An arginine near the start of a helix is the landmark of this site on arsenate reductase from Pseudomonadota. In the starting design, a 74-residue minibinder, aromatic rings lay against it while an aspartate paired with its charge. Nothing here was tested at the bench: the structures and all changes in binding are model predictions.

Target sequence: MKPVIVFHNPRCSKSRQALALLDSRSIQYKTFLYLENEISYKDFVRILGLLKIKPRDILRVKEKEYLENNLNDMDLTDEEIIKILLKNRKLIERPIAIKGEKAVIARPPEKVFQVL

Starting binder: QNFLQNQNGGIRDLSGLSPAARRFVLFLRRLRQAGMISEAQETRHIREYLAVNDEGDDDDEAEDEAVLARLLAQ

Modelled complex:
Amino acid sequence: MKPVIVFHNPRCSKSRQALALLDSRSIQYKTFLYLENEISYKDFVRILGLLKIKPRDILRVKEKEYLENNLNDMDLTDEEIIKILLKNRKLIERPIAIKGEKAVIARPPEKVFQVL
Amino acid sequence: QNFLQNQNGGIRDLSGLSPAARRFVLFLRRLRQAGMISEAQETRHIREYLAVNDEGDDDDEAEDEAVLARLLAQ
């Protein structure tokens, strides 16, 4: 049985709440500290595909890096946006829960159960 | 390490915690009181959170209350 992989930011309330909820149903999980570890372009494209969203849909628009990287420019391509996201991983919305071929952004945190 | 838990199963003193820490400790307390997590799990989550050296939590109080309301209605 593969554990749920949670792209975890310990500084994020929803990320912490998602882990506690997995515990509440005795679900095995592993955390991936994505702010401390790189994500390959290929893996990120796959994650976006599992989430069924476009790169712009995962952007945390209130982060200073959003304007610093000109992400308000609506003419940026998906590829350009992904490259910026991977260089500025704070921009990635969290938490992301992944199990097998299912992924969800657990906001609200109870959505974490959708990958089960 | 000293935990914030007290003898009656609640958090005895939340003073000295950041607003984000208070919200998370209270969230965990409510899950434990509802029987959703064990006391050991509650303690582990608190310990792991307090080991983080950053207070930059960007979630808001209204969203946290909505999460609790949905969970406790189950």

That arginine was the target's Arg16. Its helix continued through Gln17, Ala20, Asp23 and Ser24, facing the binder's second and third helices. Nearby, the target's Arg11, Arg60 and Arg94 formed a basic patch that met an acidic binder loop. Each round mutated the best design so far, the incumbent, and was compared with it.

## Round 1: H45F

His45, in the binder's third helix, rested on the target's Leu19 and Ala20 and hydrogen-bonded to Asp23. With phenylalanine there, predicted affinity fell. The new ring touched the same target residues but could not make the hydrogen bond, probably a greater loss than extra packing elsewhere could repay.

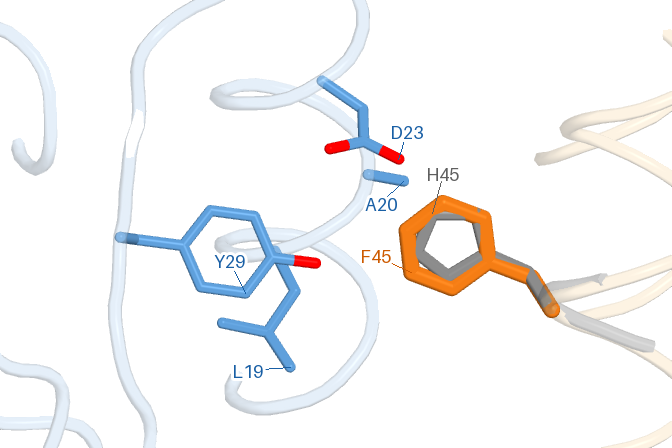
H45F beside the target's Leu19, Ala20, Asp23 and Tyr29, with the old side chain gray, the new one orange and target residues blue. Each close-up shows one of several predicted models, with close polar atoms joined by dashes; only those that persist from model to model count as bonds in the text.

## Round 2: M36F

The binder's Met36, in the loop after its second helix, lay against the target's Ser24. Phenylalanine made a poorer predicted binder. It only grazed Asp23 and Ser24, suggesting that a rigid ring could not settle where flexible methionine had.

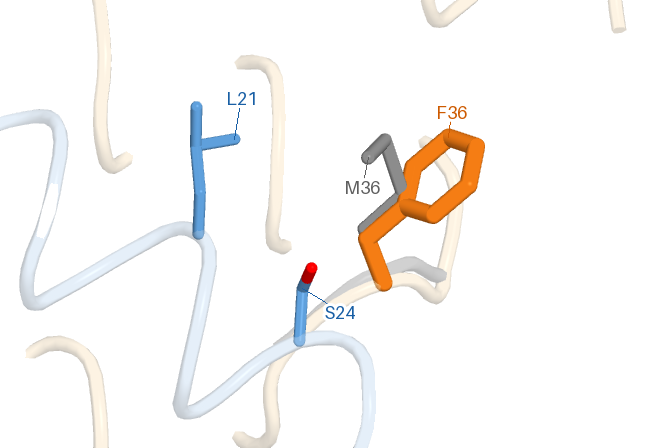
M36F with the target's Leu21 and Ser24.

## Round 3: R44K

Arg44, on the binder's third helix, formed a salt bridge with the target's Asp23. Swapping it for lysine left predicted affinity about the same, and the starting design remained the incumbent. Lysine kept the bridge and added a hydrogen bond to the target's Tyr29, so either positive side chain seemed to serve.

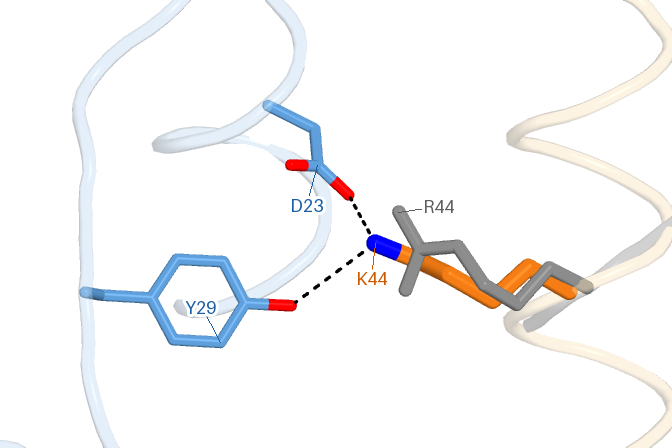
R44K with the target's Asp23 and Tyr29.

## Round 4: D54E

In the binder's acidic loop, Asp54 leaned on the target's Arg11 and paired with its charge. Lengthening it to glutamate was computed to be roughly neutral and was not kept. Glu54 hardly reached Arg11, which implied that this salt bridge contributed little.

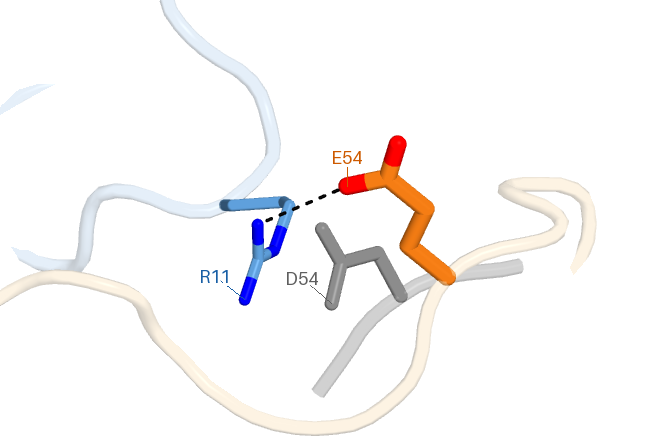
D54E with the target's Arg11.

## Round 5: F24Y and V67K

Phe24, in the binder's second helix, sat against the target's Arg16, while Val67, in the fourth, sat against Pro109. The double mutant was predicted to bind more weakly. Tyr24 touched Arg16 and Gln17, but Lys67 found no stable partner, and the binder's Asp64 lost its hydrogen bonds to the target's Ser13 and Gln17. Giving up a nonpolar contact may have loosened the fourth helix, though either mutation could have been responsible.

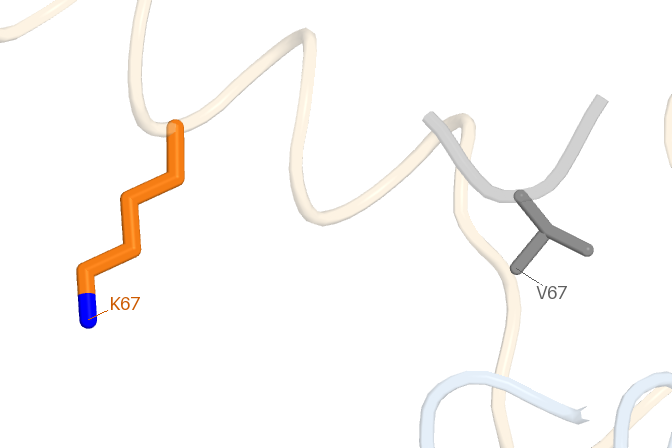
V67K, with the old binder laid onto the new pose and no target residue near enough to draw.

## Round 6: H45L

Leucine was next to replace the binder's His45, the residue that touched the target's Leu19 and Ala20 and hydrogen-bonded to Asp23. The result was a predicted loss. Leu45 held on to Ala20 alone. Like phenylalanine, it had no polar group to offer Asp23, so histidine's value probably lay in packing and hydrogen bonding at once.

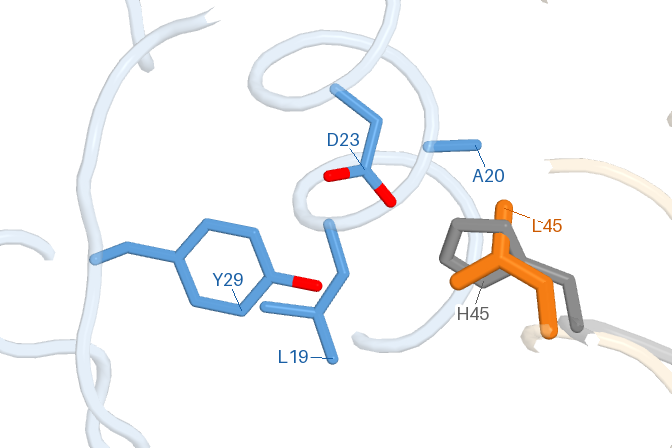
H45L with the target's Leu19, Ala20, Asp23 and Tyr29.

## Round 7: D59N

The binder's loop residue Asp59 hydrogen-bonded to the backbone of the target's Ser13 and Lys14 and formed a salt bridge with Arg107. Asparagine, similar in shape but uncharged, made little difference to predicted affinity, and the incumbent stayed. Asn59 kept no lasting contact with the target, so the aspartate was apparently less important than it looked.

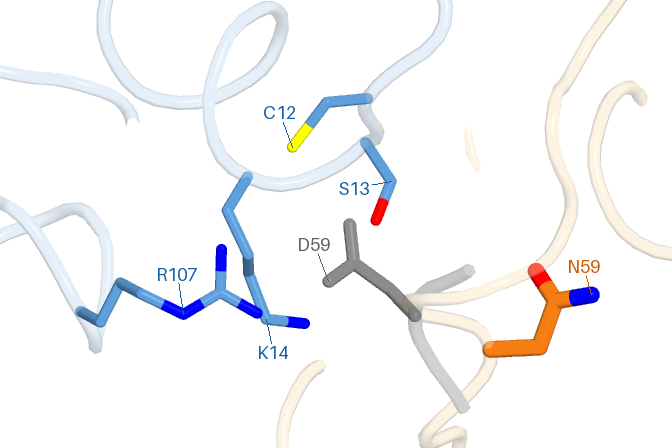
D59N with the target's Cys12, Ser13, Lys14 and Arg107.

## Round 8: G56D

Gly56, also in the acidic loop, only brushed the target's Arg11. Predicted affinity rose when it became aspartate, and this design took over as incumbent. Asp56 lay against Arg11 and formed a salt bridge with Arg16. The likely benefit was a negative charge placed beside target arginines, at a position that previously had no side chain.

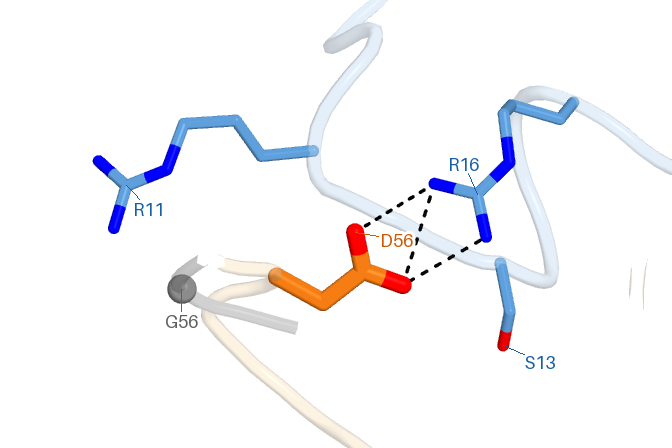
G56D with the target's Arg11, Ser13 and Arg16.

## Round 9: F24Y and F27H

The binder's Phe24 and Phe27, a helical turn apart, rested on the target's Arg16 and Gln17 respectively. Changing them to tyrosine and histidine brought a large predicted loss. The binder could no longer be placed reliably, leaving no new contacts to interpret. Both rings had become more polar, which may suit this face poorly, but their effects could not be separated.

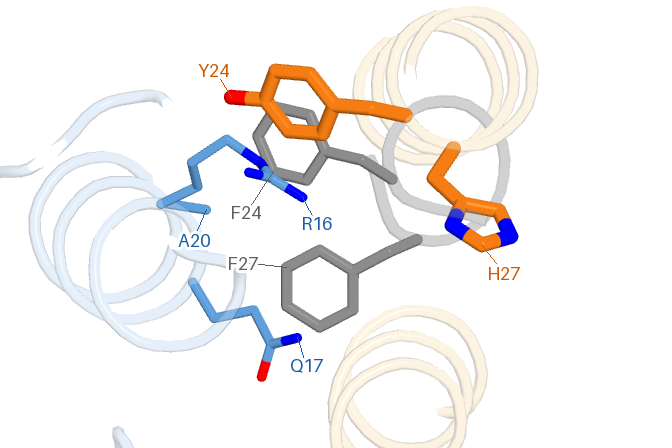
F24Y and F27H with the target's Arg16, Gln17 and Ala20.

## Round 10: L28F and D54L

Leu28, in the binder's second helix, made glancing contact with the target's Ala20, and Asp54 lay against Arg11. With phenylalanine and leucine in their places, the design was a far poorer predicted binder. Its position on the target was too uncertain for contacts to explain why. Crowding near Ala20 and removing a charge beside the basic patch were both possible causes.

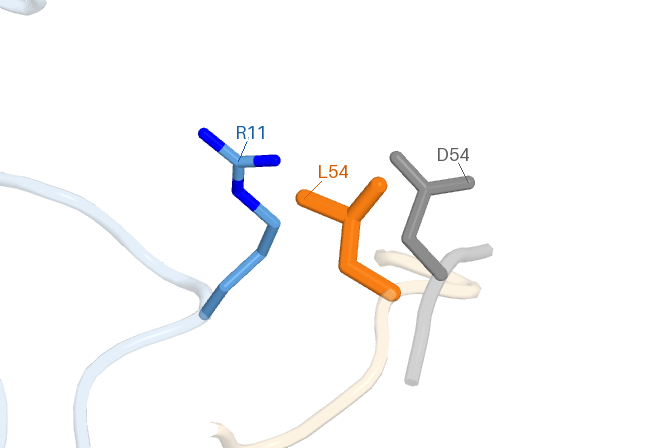
D54L with the target's Arg11.

## Round 11: F24W and D57E

The binder's Phe24 touched the target's Arg16. In the incumbent, its Asp57 made a backbone-to-backbone hydrogen bond with the target's Arg11 and a salt bridge with Arg94, while sitting near the like-charged Glu63. Together, tryptophan and glutamate gave a predicted gain, and both were carried forward.

Trp24 spanned Arg16 and Gln17. Glu57 kept the old contacts and added a hydrogen bond to Asn9 and salt bridges to Arg11 and Arg60. A broader ring and a longer reach into the basic patch were both plausible benefits, and this round could not divide the credit.

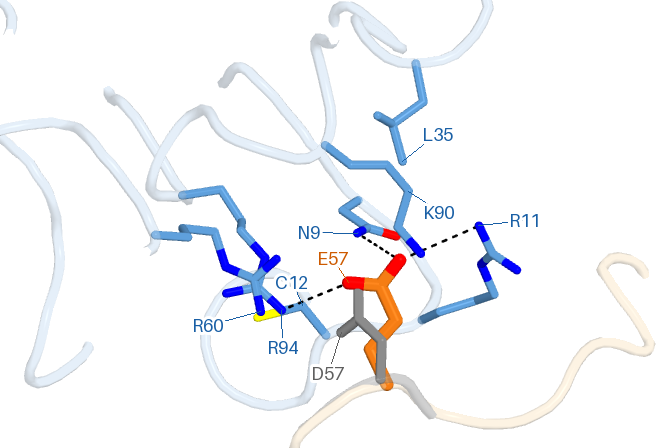
D57E with target residues including Asn9, Arg11, Arg60, Lys90 and Arg94.

## Round 12: W24Y

The binder's new Trp24, lying across the target's Arg16 and Gln17, was changed to tyrosine on its own. Predicted affinity fell steeply. Tyr24 touched only Arg16. Tryptophan's broad face probably covered these long side chains better, although tyrosine had reached Gln17 in round 5, so that contact alone may not explain the gap. Every design with Tyr24 had been a predicted loss.

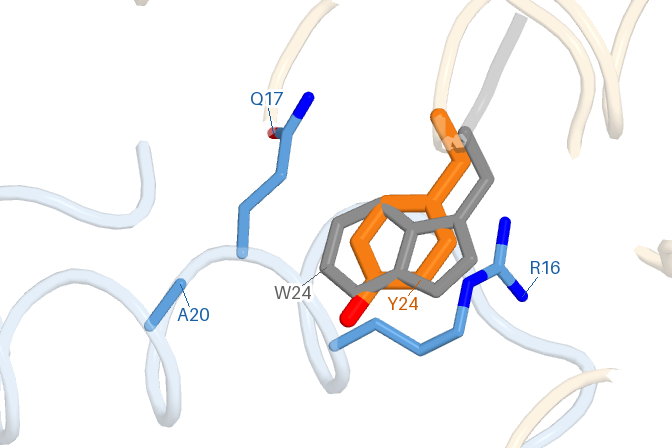
W24Y with the target's Arg16, Gln17 and Ala20.

## Round 13: Q41F and D58P

Gln41, in the binder's third helix, lay against the target's Asp23, and the loop residue Asp58 formed salt bridges with Arg60 and Arg94. The pair of mutations was computed to be strongly unfavorable. Phe41 still touched Asp23, whereas Pro58 had no steady hold on the target. The lost bridges were a natural suspect, but a stiffened loop or a nonpolar ring beside Asp23 could also have mattered.

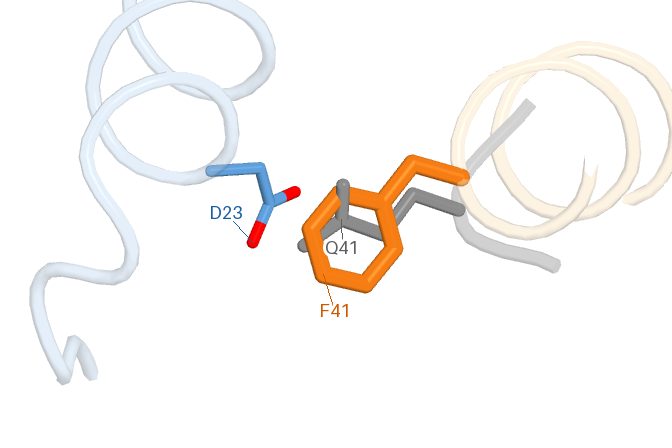
Q41F with the target's Asp23.

## Round 14: I37R

The binder's Ile37, next to Met36, nestled against the target's Asp23 and Ser24. With arginine there, the design was predicted to bind much more weakly. Arg37 did form a salt bridge with Asp23, but it gave up the packing. The binder's Arg44 already paired with Asp23, so another positive charge may have offered little in exchange for a compact nonpolar fit.

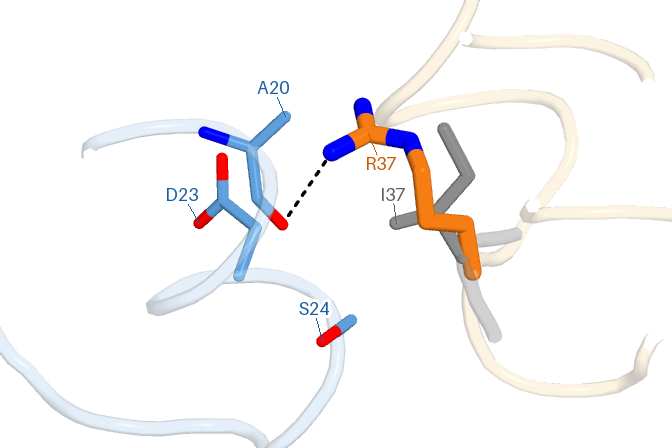
I37R with the target's Ala20, Asp23 and Ser24.

## Round 15: F27W

Phe27, on the binder's second helix, rested on the target's Gln17. Tryptophan made a better predicted binder and joined the incumbent. Trp27 had the same partner, so no new contact explained the gain. The larger ring may simply have covered more of the glutamine.

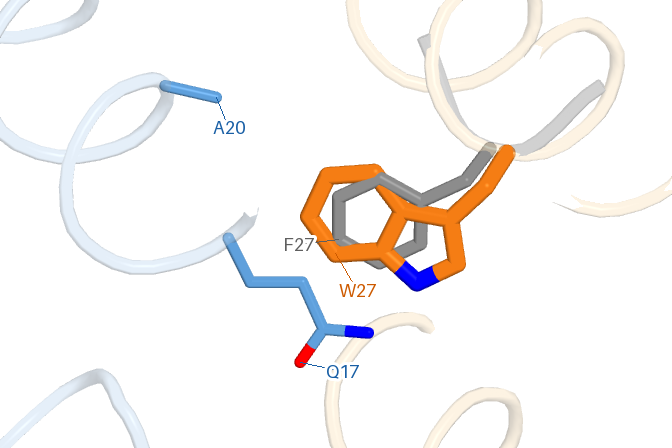
F27W with the target's Gln17 and Ala20.

## Round 16: E57M

The binder's Glu57 hydrogen-bonded to the target's Asn9 and the backbone of Arg11, and formed salt bridges with Arg11, Arg60 and Arg94, near the acidic Glu63. Methionine left predicted affinity essentially unchanged and was not adopted. Met57 scarcely touched Arg11 and lost the rest. The contacts did not explain this tolerance, though relief from Glu63's repulsion or a lower cost of shedding water might have offset the missing bridges.

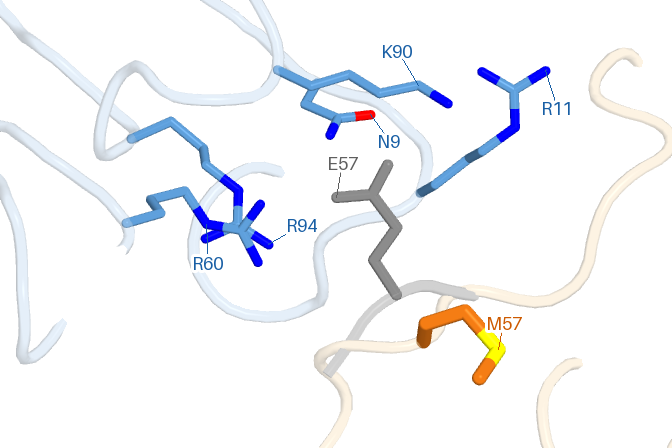
E57M with the target's Asn9, Arg11, Arg60, Lys90 and Arg94.

## Round 17: V52L

Val52, toward the end of the binder's third helix, touched the target's Pro10. Leucine brought neither a clear predicted gain nor a loss, so valine stayed. Leu52 also sat on Pro10, suggesting that either small nonpolar side chain was enough.

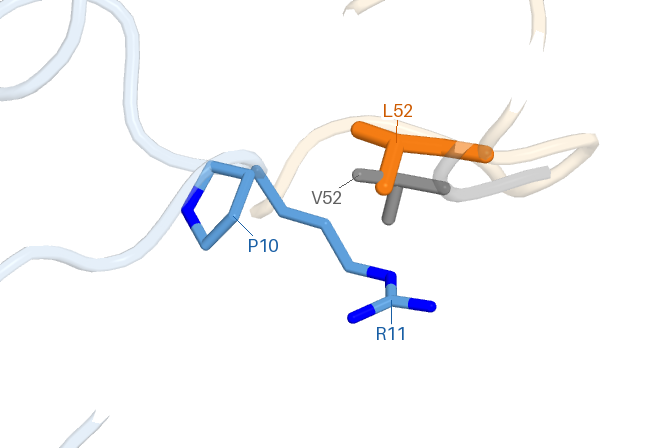
V52L with the target's Pro10 and Arg11.

## Round 18: D59P

By now the binder's Asp59 was making a hydrogen bond to the target's Ser13. The proline variant was predicted to bind more tightly and became the incumbent. Pro59 had no persistent target contact, but the binder's Asp56 gained packing against Arg11. Asparagine had also given up this position's contacts, with no predicted gain, so the advantage probably came from proline's restricted backbone steadying the loop.

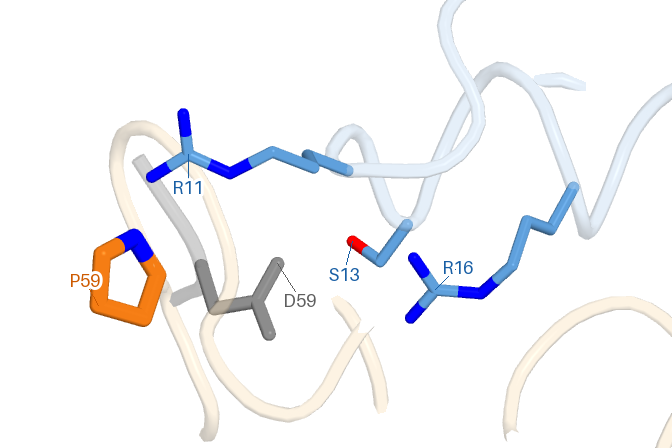
D59P with the target's Arg11, Ser13 and Arg16.

## Round 19: E57R

In this incumbent, the binder's Glu57 hydrogen-bonded to the target's Asn9, held Arg11 through its backbone and by packing, and formed salt bridges with Arg60, Lys90 and Arg94. Reversing its charge sent predicted affinity sharply down. Arg57 made no stable contact with the target. Since neutral methionine had been tolerated, repulsion from the basic patch was a likelier cause than the lost bridges alone.

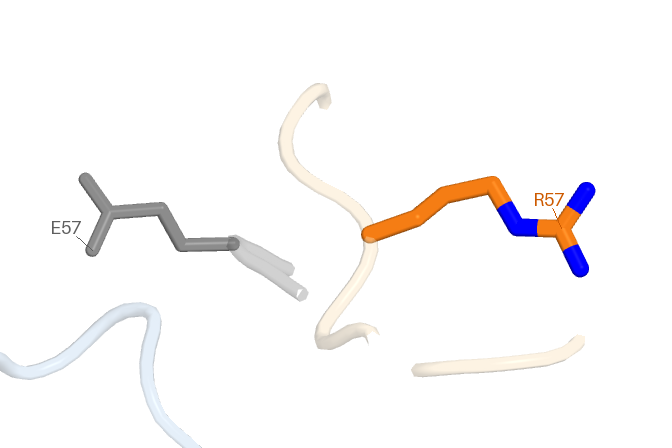
E57R, with the old binder laid onto the new pose and no target residue close enough to show.

## The resulting binder

The best design overall came from round 18 and carried F24W, F27W, G56D, D57E and D59P. It was a far better predicted binder than the start, with a confidently modelled interface.

Final binder: QNFLQNQNGGIRDLSGLSPAARRWVLWLRRLRQAGMISEAQETRHIREYLAVNDEDEDPDEAEDEAVLARLLAQ

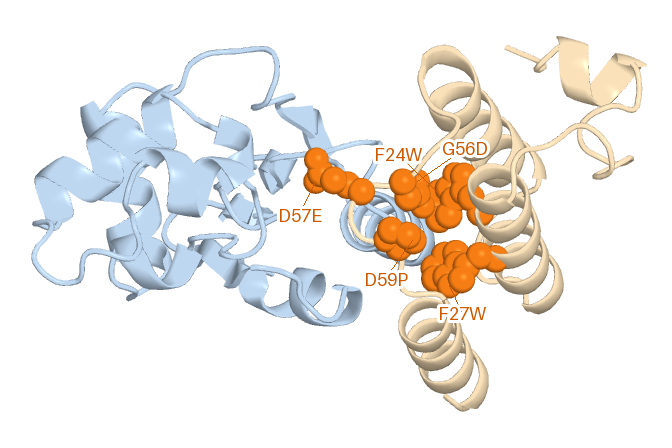
The final complex, with the target pale blue, the binder pale orange and side chains that differ from the start as orange spheres.

## What this target wants

Along the target's helix, the predictions favored broad rings: tryptophan at binder position 24, over Arg16 and Gln17, and at 27, over Gln17. Around Asp23, they favored a histidine at 45 that both packed and hydrogen-bonded, with arginine or lysine serving at 44. Methionine at 36 and isoleucine at 37 suited Ser24, and valine or leucine at 52 suited Pro10.

Facing the basic patch, the predictions favored an acidic and perhaps stiffened loop, with aspartate at binder position 56 to pair with the target's Arg16 and proline at 59. Position 57 accepted glutamate or methionine. Asp58 and Val67 of the binder looked worth keeping, though each was only changed alongside another residue.

The choices to avoid, on these predictions, were tyrosine at binder position 24, phenylalanine at 36, a purely nonpolar side chain at 45, and arginine at 37 or 57. Salt bridges alone were a poor guide to predicted affinity: some vanished at little cost, and one appeared in a design computed to be far weaker.